# Nanobody substitutions against a nucleotidyltransferase family protein

Target sequence: MSIIAQLPLHLQLTHLRDVLSTNPTLVAVIHRAALLGLPNWYLAAGSLSQTIWNNVSGMPSDTGISDYDLVYHDASDLSYDAEDKRIQAGRALFADLGVDVEIRNQARVHLWYEQKHGVSCPPHGSTEAGIDSWISTSAMLGVRLESDGQWTVYAPRGLSDFFNMVARPNAVLGTREAYEKKARRWKRIWPKLQVEPWPASRKVSATFGLPEESASQSPVEISSQSR

Starting nanobody (VHH): QVQLVETGGGLVQPGGSLRLSCAASGFLIIFYRMGWARQVPGKGLEWVSRILSQEVTYYQDSVKGRFTISRDNAKSTVYLQMNSLKPEDTAVYYCAKMEGKDLSRDDLWGQGTQVTVSS

Here is the predicted structure of the unmutated complex.
């Protein structure tokens, strides 16, 4: 069990920035992302959890990291072209980093989600609403760089699971098959990852207990669906 | 069933052009990272190009400016337009549904198409 996972949330947050900063590509992505002017944005999901897992496991900081998910929420223009304009600005900005940076407007997710995943998706009202819907707790983390140099963190399920290398299903919008495929890939790269099974019934979630760690939400919330 | 089938390979003279096609079935290519890799004789498999679900494209340095990856969602097809071909481009070319930017055993692969650049 990680020493950081045993700390109160406010001390875990102090360590989080130090741990994520061990990945210089992640630091570069977050600093450049701040230049895009994206509304209510986070760098989120797998690049964050995997950086933490690499640090906890004593592995190189970029081990197994395929892409960096940059999410925002802008309902003022839901057209593909409005999103594409921001995507192309990001392509230019990140071109030299040698990594894939994916940019997605959480206000548009419901327009394509069912076609990709076979599950109906309601419109997200915020970036955080989308993060809350992601298939695994291991994806439910976002960070944003503020103009004063501080990071805003959204961690709706706390941080202990990340530092303990635990992944749990979040059966809001995903499927068993999608979760299990992701989990098999994660377990192969990080063999110490503890993967909780998908729930027995998709239509029942009445008694998920409250987390024992703080369930506090950071002041800002967003959403993404990587891939 | 989910599969990828490459076509369009052949024999071409140096400086020539070919267009490879990768027909996908069983999934919607627009939502996934798709790519091309090649097996040069006597060497391992190497990455050539990829196109992200959001149409952002990347190329290996040795093909940049000569090769163009694209896709047609209506036809469920990914393309690799290869111009100014060189003998060094001789390889079996594979289409892939990629899990990440690096080649992986978790990727879905086609069976390949031979490209031979020779006078």
């Amino acid at each position: 069990m990680s020493i950081i996972a045993q700390l109160p949330l406010h001390l875990q947050l102090t360590h989080l920035r130090d741990v994520l900063s061990t990945n210089p590509t992640l630091v570069a992505v977050i600093h450049r992302a701040a230049l895009l002017g994206l509304p209510n944005w986070y760098l989120a999901a797998g690049s964050l959890s995997q950086t933490i897992w690499n640090n906890v496991s004593g592995m190189p900081s970029d081990t197994g990291i395929s892409d960096y998910d940059l999410v925002y929420h802008d309902a003022s223009d839901l057209s593909y072209d409005a999103e594409d304009k921001r995507i192309q600005a990001g392509r230019a900005l990140f071109a030299d980093l040698g990594v894939d940076v994916e940019i997605r407007n959480q206000a548009r997710v419901h327009l394509w989600y069912e076609q990709k995943h076979g599950v109906s998706c309601p419109p997200h009202g915020s970036t955080e609403a989308g993060i809350d819907s992601w298939i695994s707790t291991s994806a439910m983390l976002g960070v944003r760089l503020e103009s004063d140099g501080q990071w805003t963190v959204y961690a709706p399920r706390g941080l202990s699971d990340f530092f303990n290398m635990v992944a749990r299903p979040n059966a809001v919008l995903g499927t068993r098959e999608a979760y299990e495929k992701k989990a098999r890939r994660w377990k192969r790269i990080w063999p110490k990852l503890q993967v909780e099974p998908w729930p027995a019934s998709r239509k029942v979630s009445a008694t998920f207990g409250l987390p024992e760690e703080s369930a506090s939400q950071s002041p800002v919330e967003i959403s993404s669906q990587s891939r | 069933q989910v599969q990828l089938v490459e076509t369009g390979g052949g024999l071409v003279q140096p400086g020539g052009s070919l267009r490879l096609s990768c027909a996908a079935s069983g999934f919607l290519i627009i939502f996934y990272r798709m790519g091309w890799a090649r097996q040069v004789p006597g060497k391992g498999l190497e990455w050539v190009s990829r196109i992200l679900s959001q149409e952002v494209t990347y190329y290996q340095d040795s093909v940049k400016g000569r090769f163009t990856i694209s896709r047609d969602n209506a036809k469920s097809t990914v393309y690799l337009q290869m111009n100014s071909l060189k003998p060094e481009d001789t390889a079996v070319y594979y289409c892939a549904k990629m899990e990440g930017k690096d080649l992986s055993r978790d990727d879905l692969w086609g069976q390949g198409t031979q490209v031979t650049v020779s006078s």

The site combined a target strand bearing acidic D100 and E102 with helices rich in lysine and arginine. In the starting binder, CDR1 lay against target W112, Q115 and K116 and reached the acidic patch through R33. CDR2 met the strand and target I87 and R91, while CDR3 faced target K181 and R188.

All structures and outcomes here were computed, and no affinity was measured. Numbering is sequential along each chain rather than following an antibody scheme, and every substitution was in the binder.

## Step 1: F31->M + D106->P

F31->M + D106->P underperformed the start in silico by a wide margin. In CDR1, F31 had rested against target W112, Q115 and K116, and in CDR3, D106 had formed a salt bridge with target R188. The variant could not be placed reliably, so losing the ring, losing the charge or stiffening the loop could each have been responsible.

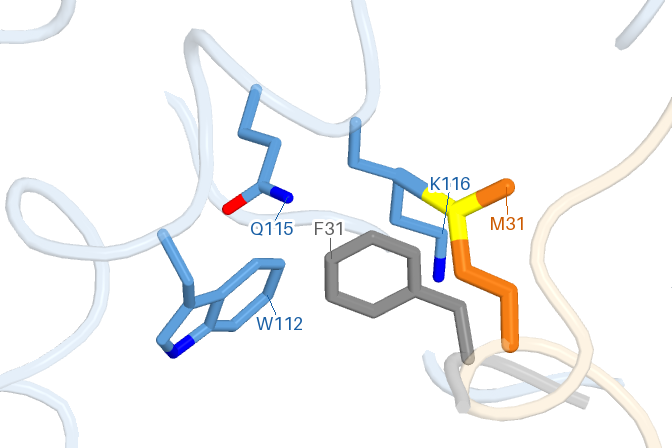
F31->M is shown with the old side chain in gray, the new one in orange and target W112, Q115 and K116 in blue. Each close-up shows one of several predicted models, with close polar atoms joined by dashes; the text follows the consensus of the predictions, so the two can differ.

## Step 2: Q54->N

On its own, Q54->N in CDR2 greatly underperformed the start in silico. The glutamine had touched target I87 and R104 and hydrogen-bonded to the backbone of target I103. Asparagine keeps the amide but is one carbon shorter, which suggested that reach mattered, although no dependable pose emerged to confirm it.

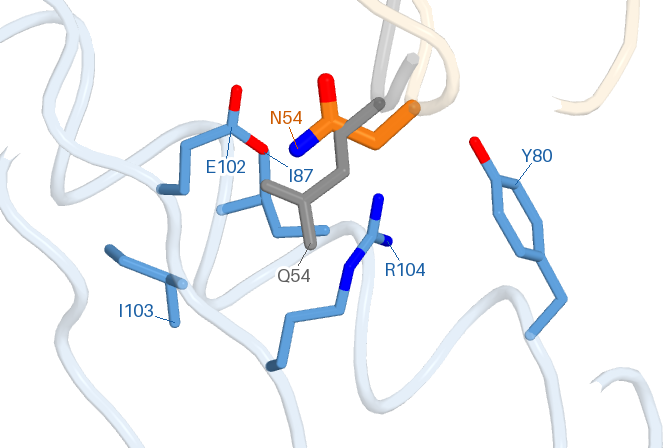
Q54->N is shown among target I87, E102, I103 and R104.

## Step 3: R105->W

The CDR3 substitution R105->W underperformed the start in silico. R105 had lain against target R188 despite their shared positive charge. Tryptophan removed that apparent repulsion but left the binding mode uncertain, perhaps because a rigid ring fitted less readily than a flexible chain.

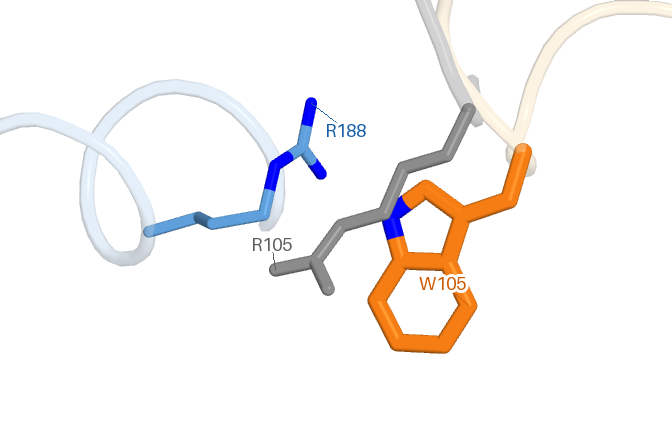
R105->W is shown beside target R188.

## Step 4: T57->S + E99->Q

Together, T57->S + E99->Q underperformed heavily in silico, and the start remained the running best. T57 in CDR2 had hydrogen-bonded to target R91, and E99 in CDR3 had formed a salt bridge with target K181. Serine keeps a hydroxyl whereas glutamine loses the charge, but with two changes and no reliable pose, the cause stayed open.

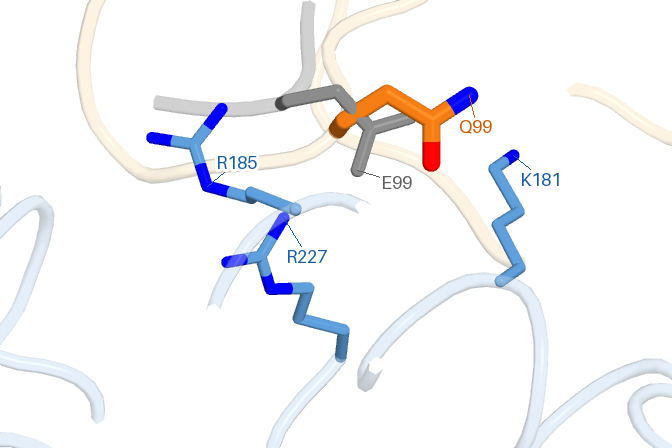
E99->Q is laid onto the earlier design's pose, near target K181 and R185.

## Step 5: E55->G + S104->D

E55->G + S104->D far outperformed the start in silico and became the running best. In CDR3, S104 had only grazed target R188, whereas aspartate formed salt bridges with both R185 and R188 on that helix. Binder K101 also gained packing and a backbone hydrogen bond with target S66.

In CDR2, E55 had scarcely reached target Y80, and glycine made no lasting contact. Matching an acid to the basic helix was the more visible explanation, but neither substitution was tested alone.

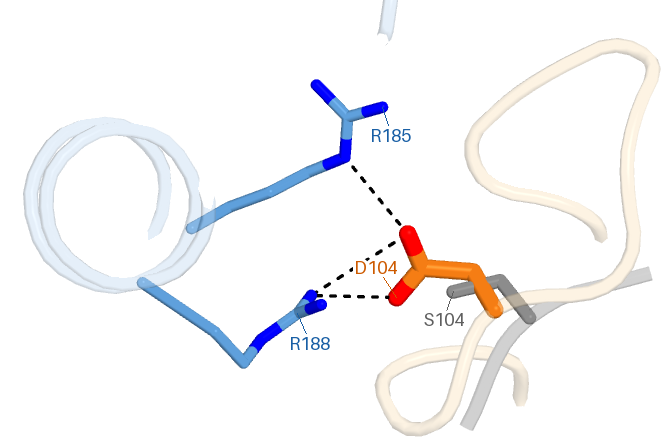
S104->D is shown with target R185 and R188.

## Step 6: L28->D + E99->Q

With L28->D + E99->Q, the design greatly underperformed the running best in silico. L28 in CDR1 had leaned on target Q115, and binder E99 had paired with target K181. The variant had no trustworthy pose, possibly because it put a charge at a packing position while removing one from a salt bridge.

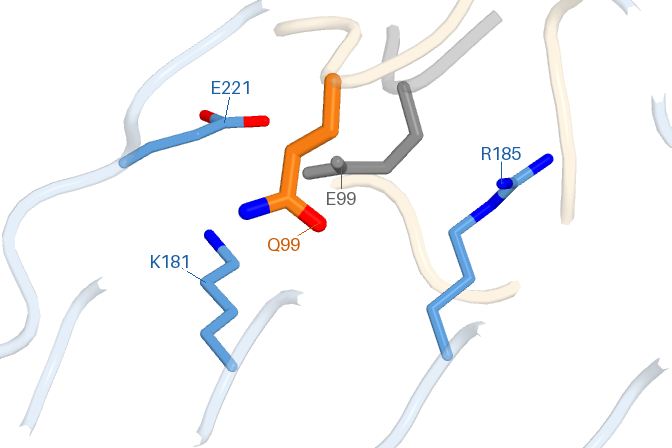
E99->Q is overlaid on the earlier design's pose, with target K181 and R185.

## Step 7: Y58->F

Y58->F in CDR2 ran about level with the running best in silico and was not kept. Tyrosine had made only marginal contact with target V99 and D100, while phenylalanine, lacking the hydroxyl, settled against both and G98. Binder D106 gained interactions with target K181 and R184, but binder K101 lost its contact with target V99. The rearrangement brought no clear benefit.

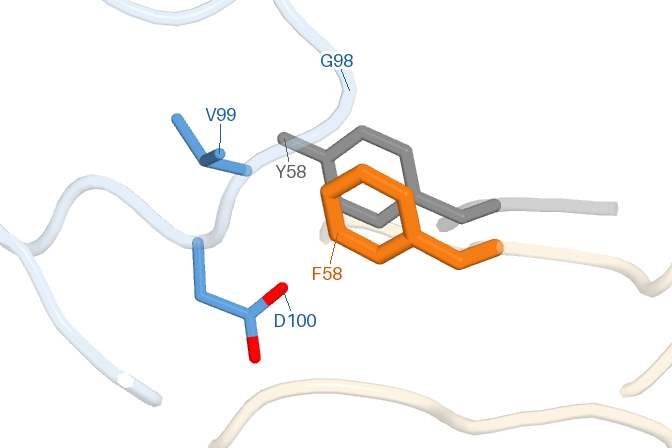
Y58->F is shown beside target G98, V99 and D100.

## Step 8: S53->K + Y58->F

The CDR2 pair S53->K + Y58->F sharply underperformed the running best in silico. S53 had hydrogen-bonded to target R104. Lysine instead formed a salt bridge with target E102 but approached the like charge of target K116. Binder F58 touched only target G98, and binder Q54 and K101 lost contacts. Since Y58->F alone had been neutral on this background, the long, positive lysine was the likely problem.

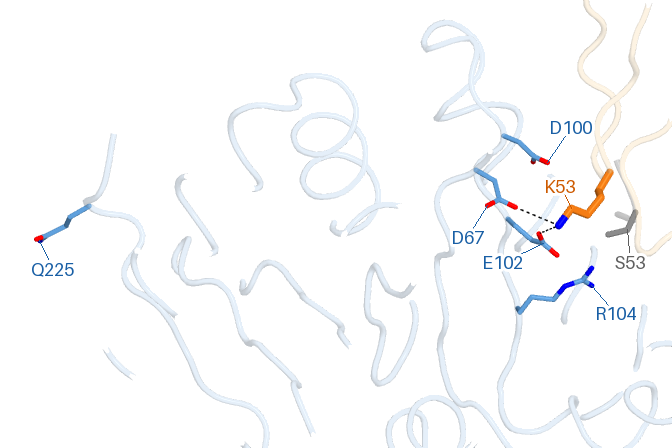
S53->K is shown with target D67, D100, E102 and R104.

## Step 9: L52->G

L52->G in CDR2 outperformed the running best in silico and was carried forward. Leucine had pressed against target D100, which glycine hardly touched, and the pose shifted. Binder S53 gained a hydrogen bond to target E102, and binder Q54 moved its packing from target R104 to E102 and I103. Removing the side chain may have let CDR2 sit better along the strand, offsetting the loss of binder R50's salt bridge to target D100 and binder K101's contact with target V99.

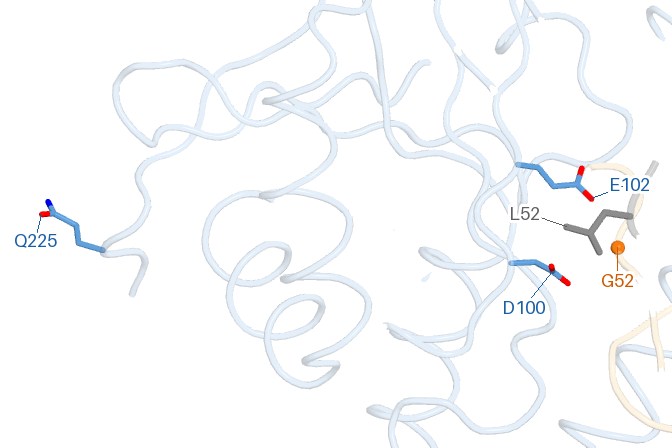
L52->G is shown near target D100 and E102.

## Step 10: G55->Y + E99->D

In silico, G55->Y + E99->D underperformed the running best by a large margin. The backbone of binder G55 had by now formed a hydrogen bond to target R91, which tyrosine replaced with packing. In CDR3, the shorter D99 kept the salt bridge to target K181 but no longer lay against it. Binder F31, K101 and D104 also lost packing, suggesting a wider disturbance that either substitution could have caused.

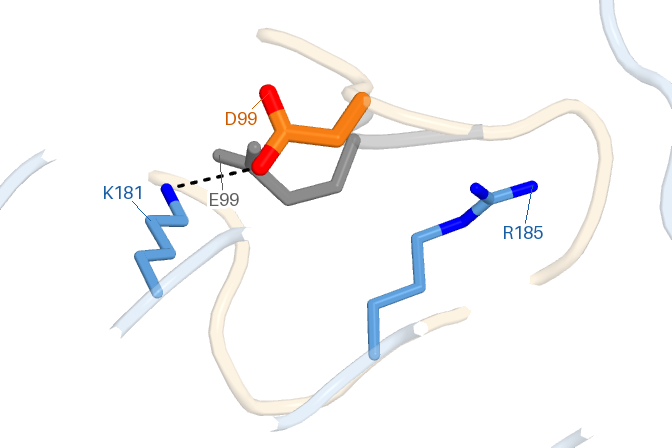
E99->D is shown with target K181 and R185.

## Step 11: L28->H

L28->H roughly matched the running best in silico, so leucine stayed. Histidine preserved the CDR1 contact with target Q115 and added a hydrogen bond to it, while binder Q54 lost its packing against target I103. The new bond may have done little more than replace bonds to water.

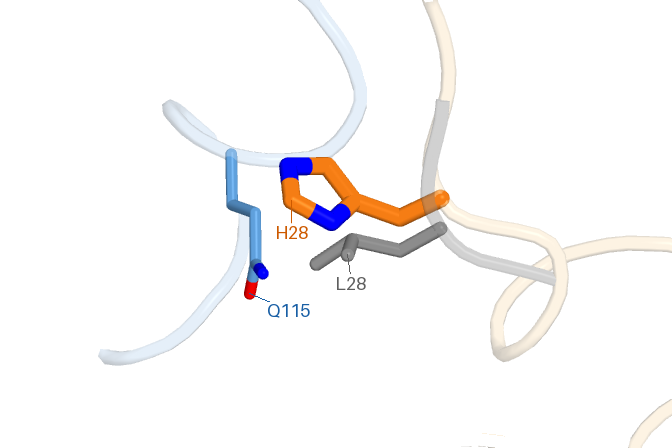
L28->H is shown beside target Q115.

## Step 12: F31->W + E99->Q

The combination F31->W + E99->Q underperformed the running best in silico. The larger CDR1 ring kept target W112 and K116 but exchanged Q115 for R104. Binder Q99 rested against target K181 and R185 without a salt bridge. Every variant containing E99->Q had fared worse, which hinted that the charge mattered, though each carried a second substitution.

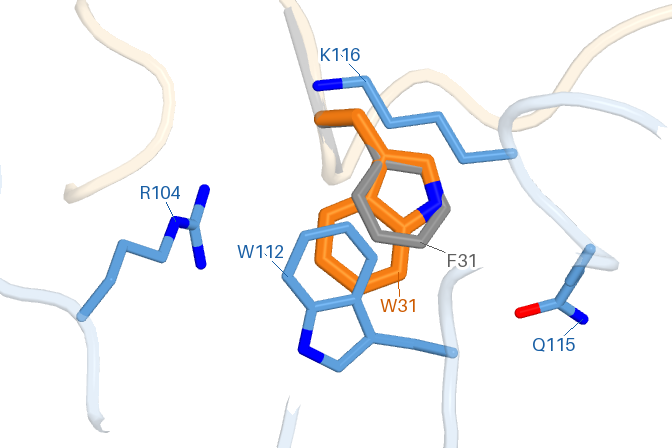
F31->W is shown among target R104, W112, Q115 and K116.

## Step 13: R33->K

R33->K in CDR1 underperformed the running best in silico. Lysine retained the salt bridge to target D67 but lost arginine's hydrogen bond to the backbone of target S66. Binder K101 also lost its bond to S66, and new hydrogen bonds to target D62 and K181 did not compensate. Arginine's branched guanidinium group apparently supplied geometry as well as charge.

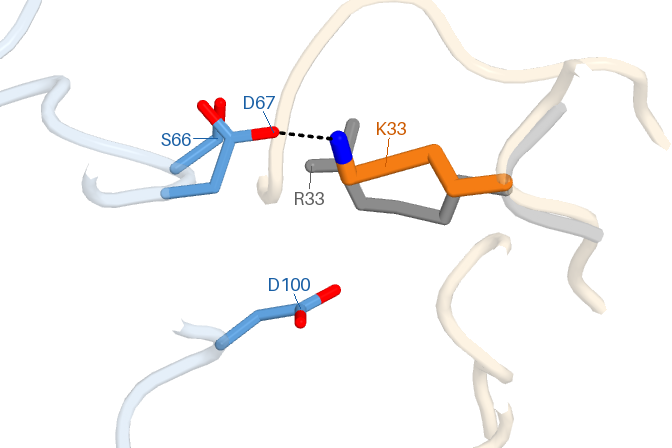
R33->K is shown with target S66, D67 and D100.

## Step 14: Y58->F

Made on the background containing G52, Y58->F outperformed the running best in silico and was kept. Here tyrosine had touched target G98 and V99 and hydrogen-bonded to the backbone of V99 and D100. Phenylalanine gave up those bonds and lay against all three residues. The contrast with step 7 suggested that the pose shift after L52->G had made a nonpolar ring the better fit.

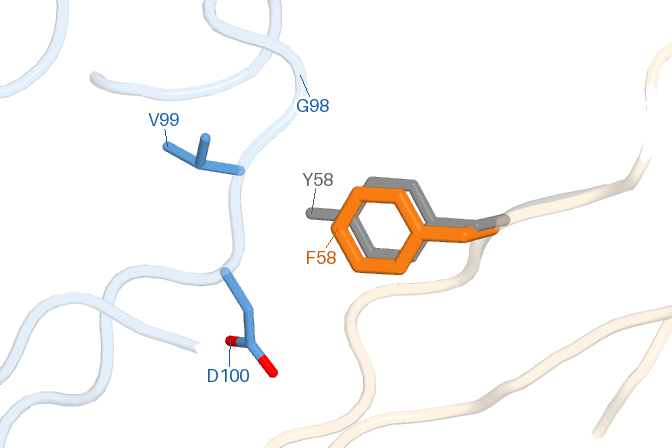
Y58->F is shown against target G98, V99 and D100.

## The resulting design

The best design overall carried L52->G + E55->G + Y58->F + S104->D. It far outperformed the start in silico, and its interface was predicted with confidence.

Final sequence: QVQLVETGGGLVQPGGSLRLSCAASGFLIIFYRMGWARQVPGKGLEWVSRIGSQGVTFYQDSVKGRFTISRDNAKSTVYLQMNSLKPEDTAVYYCAKMEGKDLDRDDLWGQGTQVTVSS

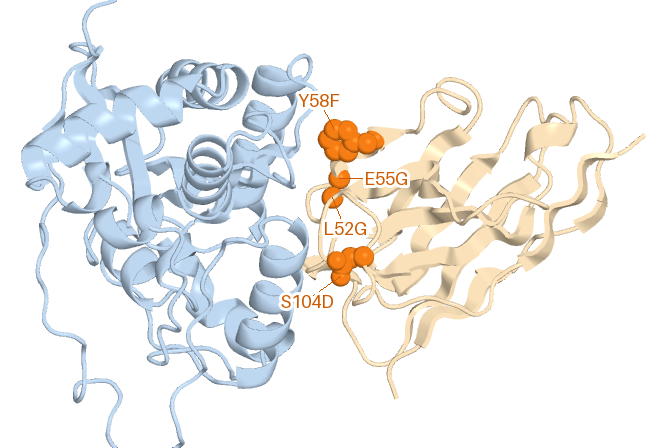
The whole final complex is shown with the target in pale blue, the binder in pale orange and side chains that differ from the start as orange spheres.

## What this target wants from a binder

Along the target strand, the predictions favored a CDR2 with little bulk at 52 and 55, a small hydrogen-bonding serine at 53 and glutamine's full reach at 54. Phenylalanine was preferred at 58 once G52 was present. In CDR1, they favored arginine at 33 for target D67, with F31 against the helix bearing target W112 and K116, while position 28 accepted leucine or histidine.

Facing target K181, R184, R185 and R188, the favored CDR3 carried acids at 99, 104 and 106. The evidence for these, as for binder F31 and G55, came only from paired substitutions.

The predictions argued against shortening binder Q54, placing lysine at 33 or 53, or putting tryptophan at 105. An extra salt bridge or hydrogen bond did not guarantee a better predicted interface, especially when neighboring contacts were lost.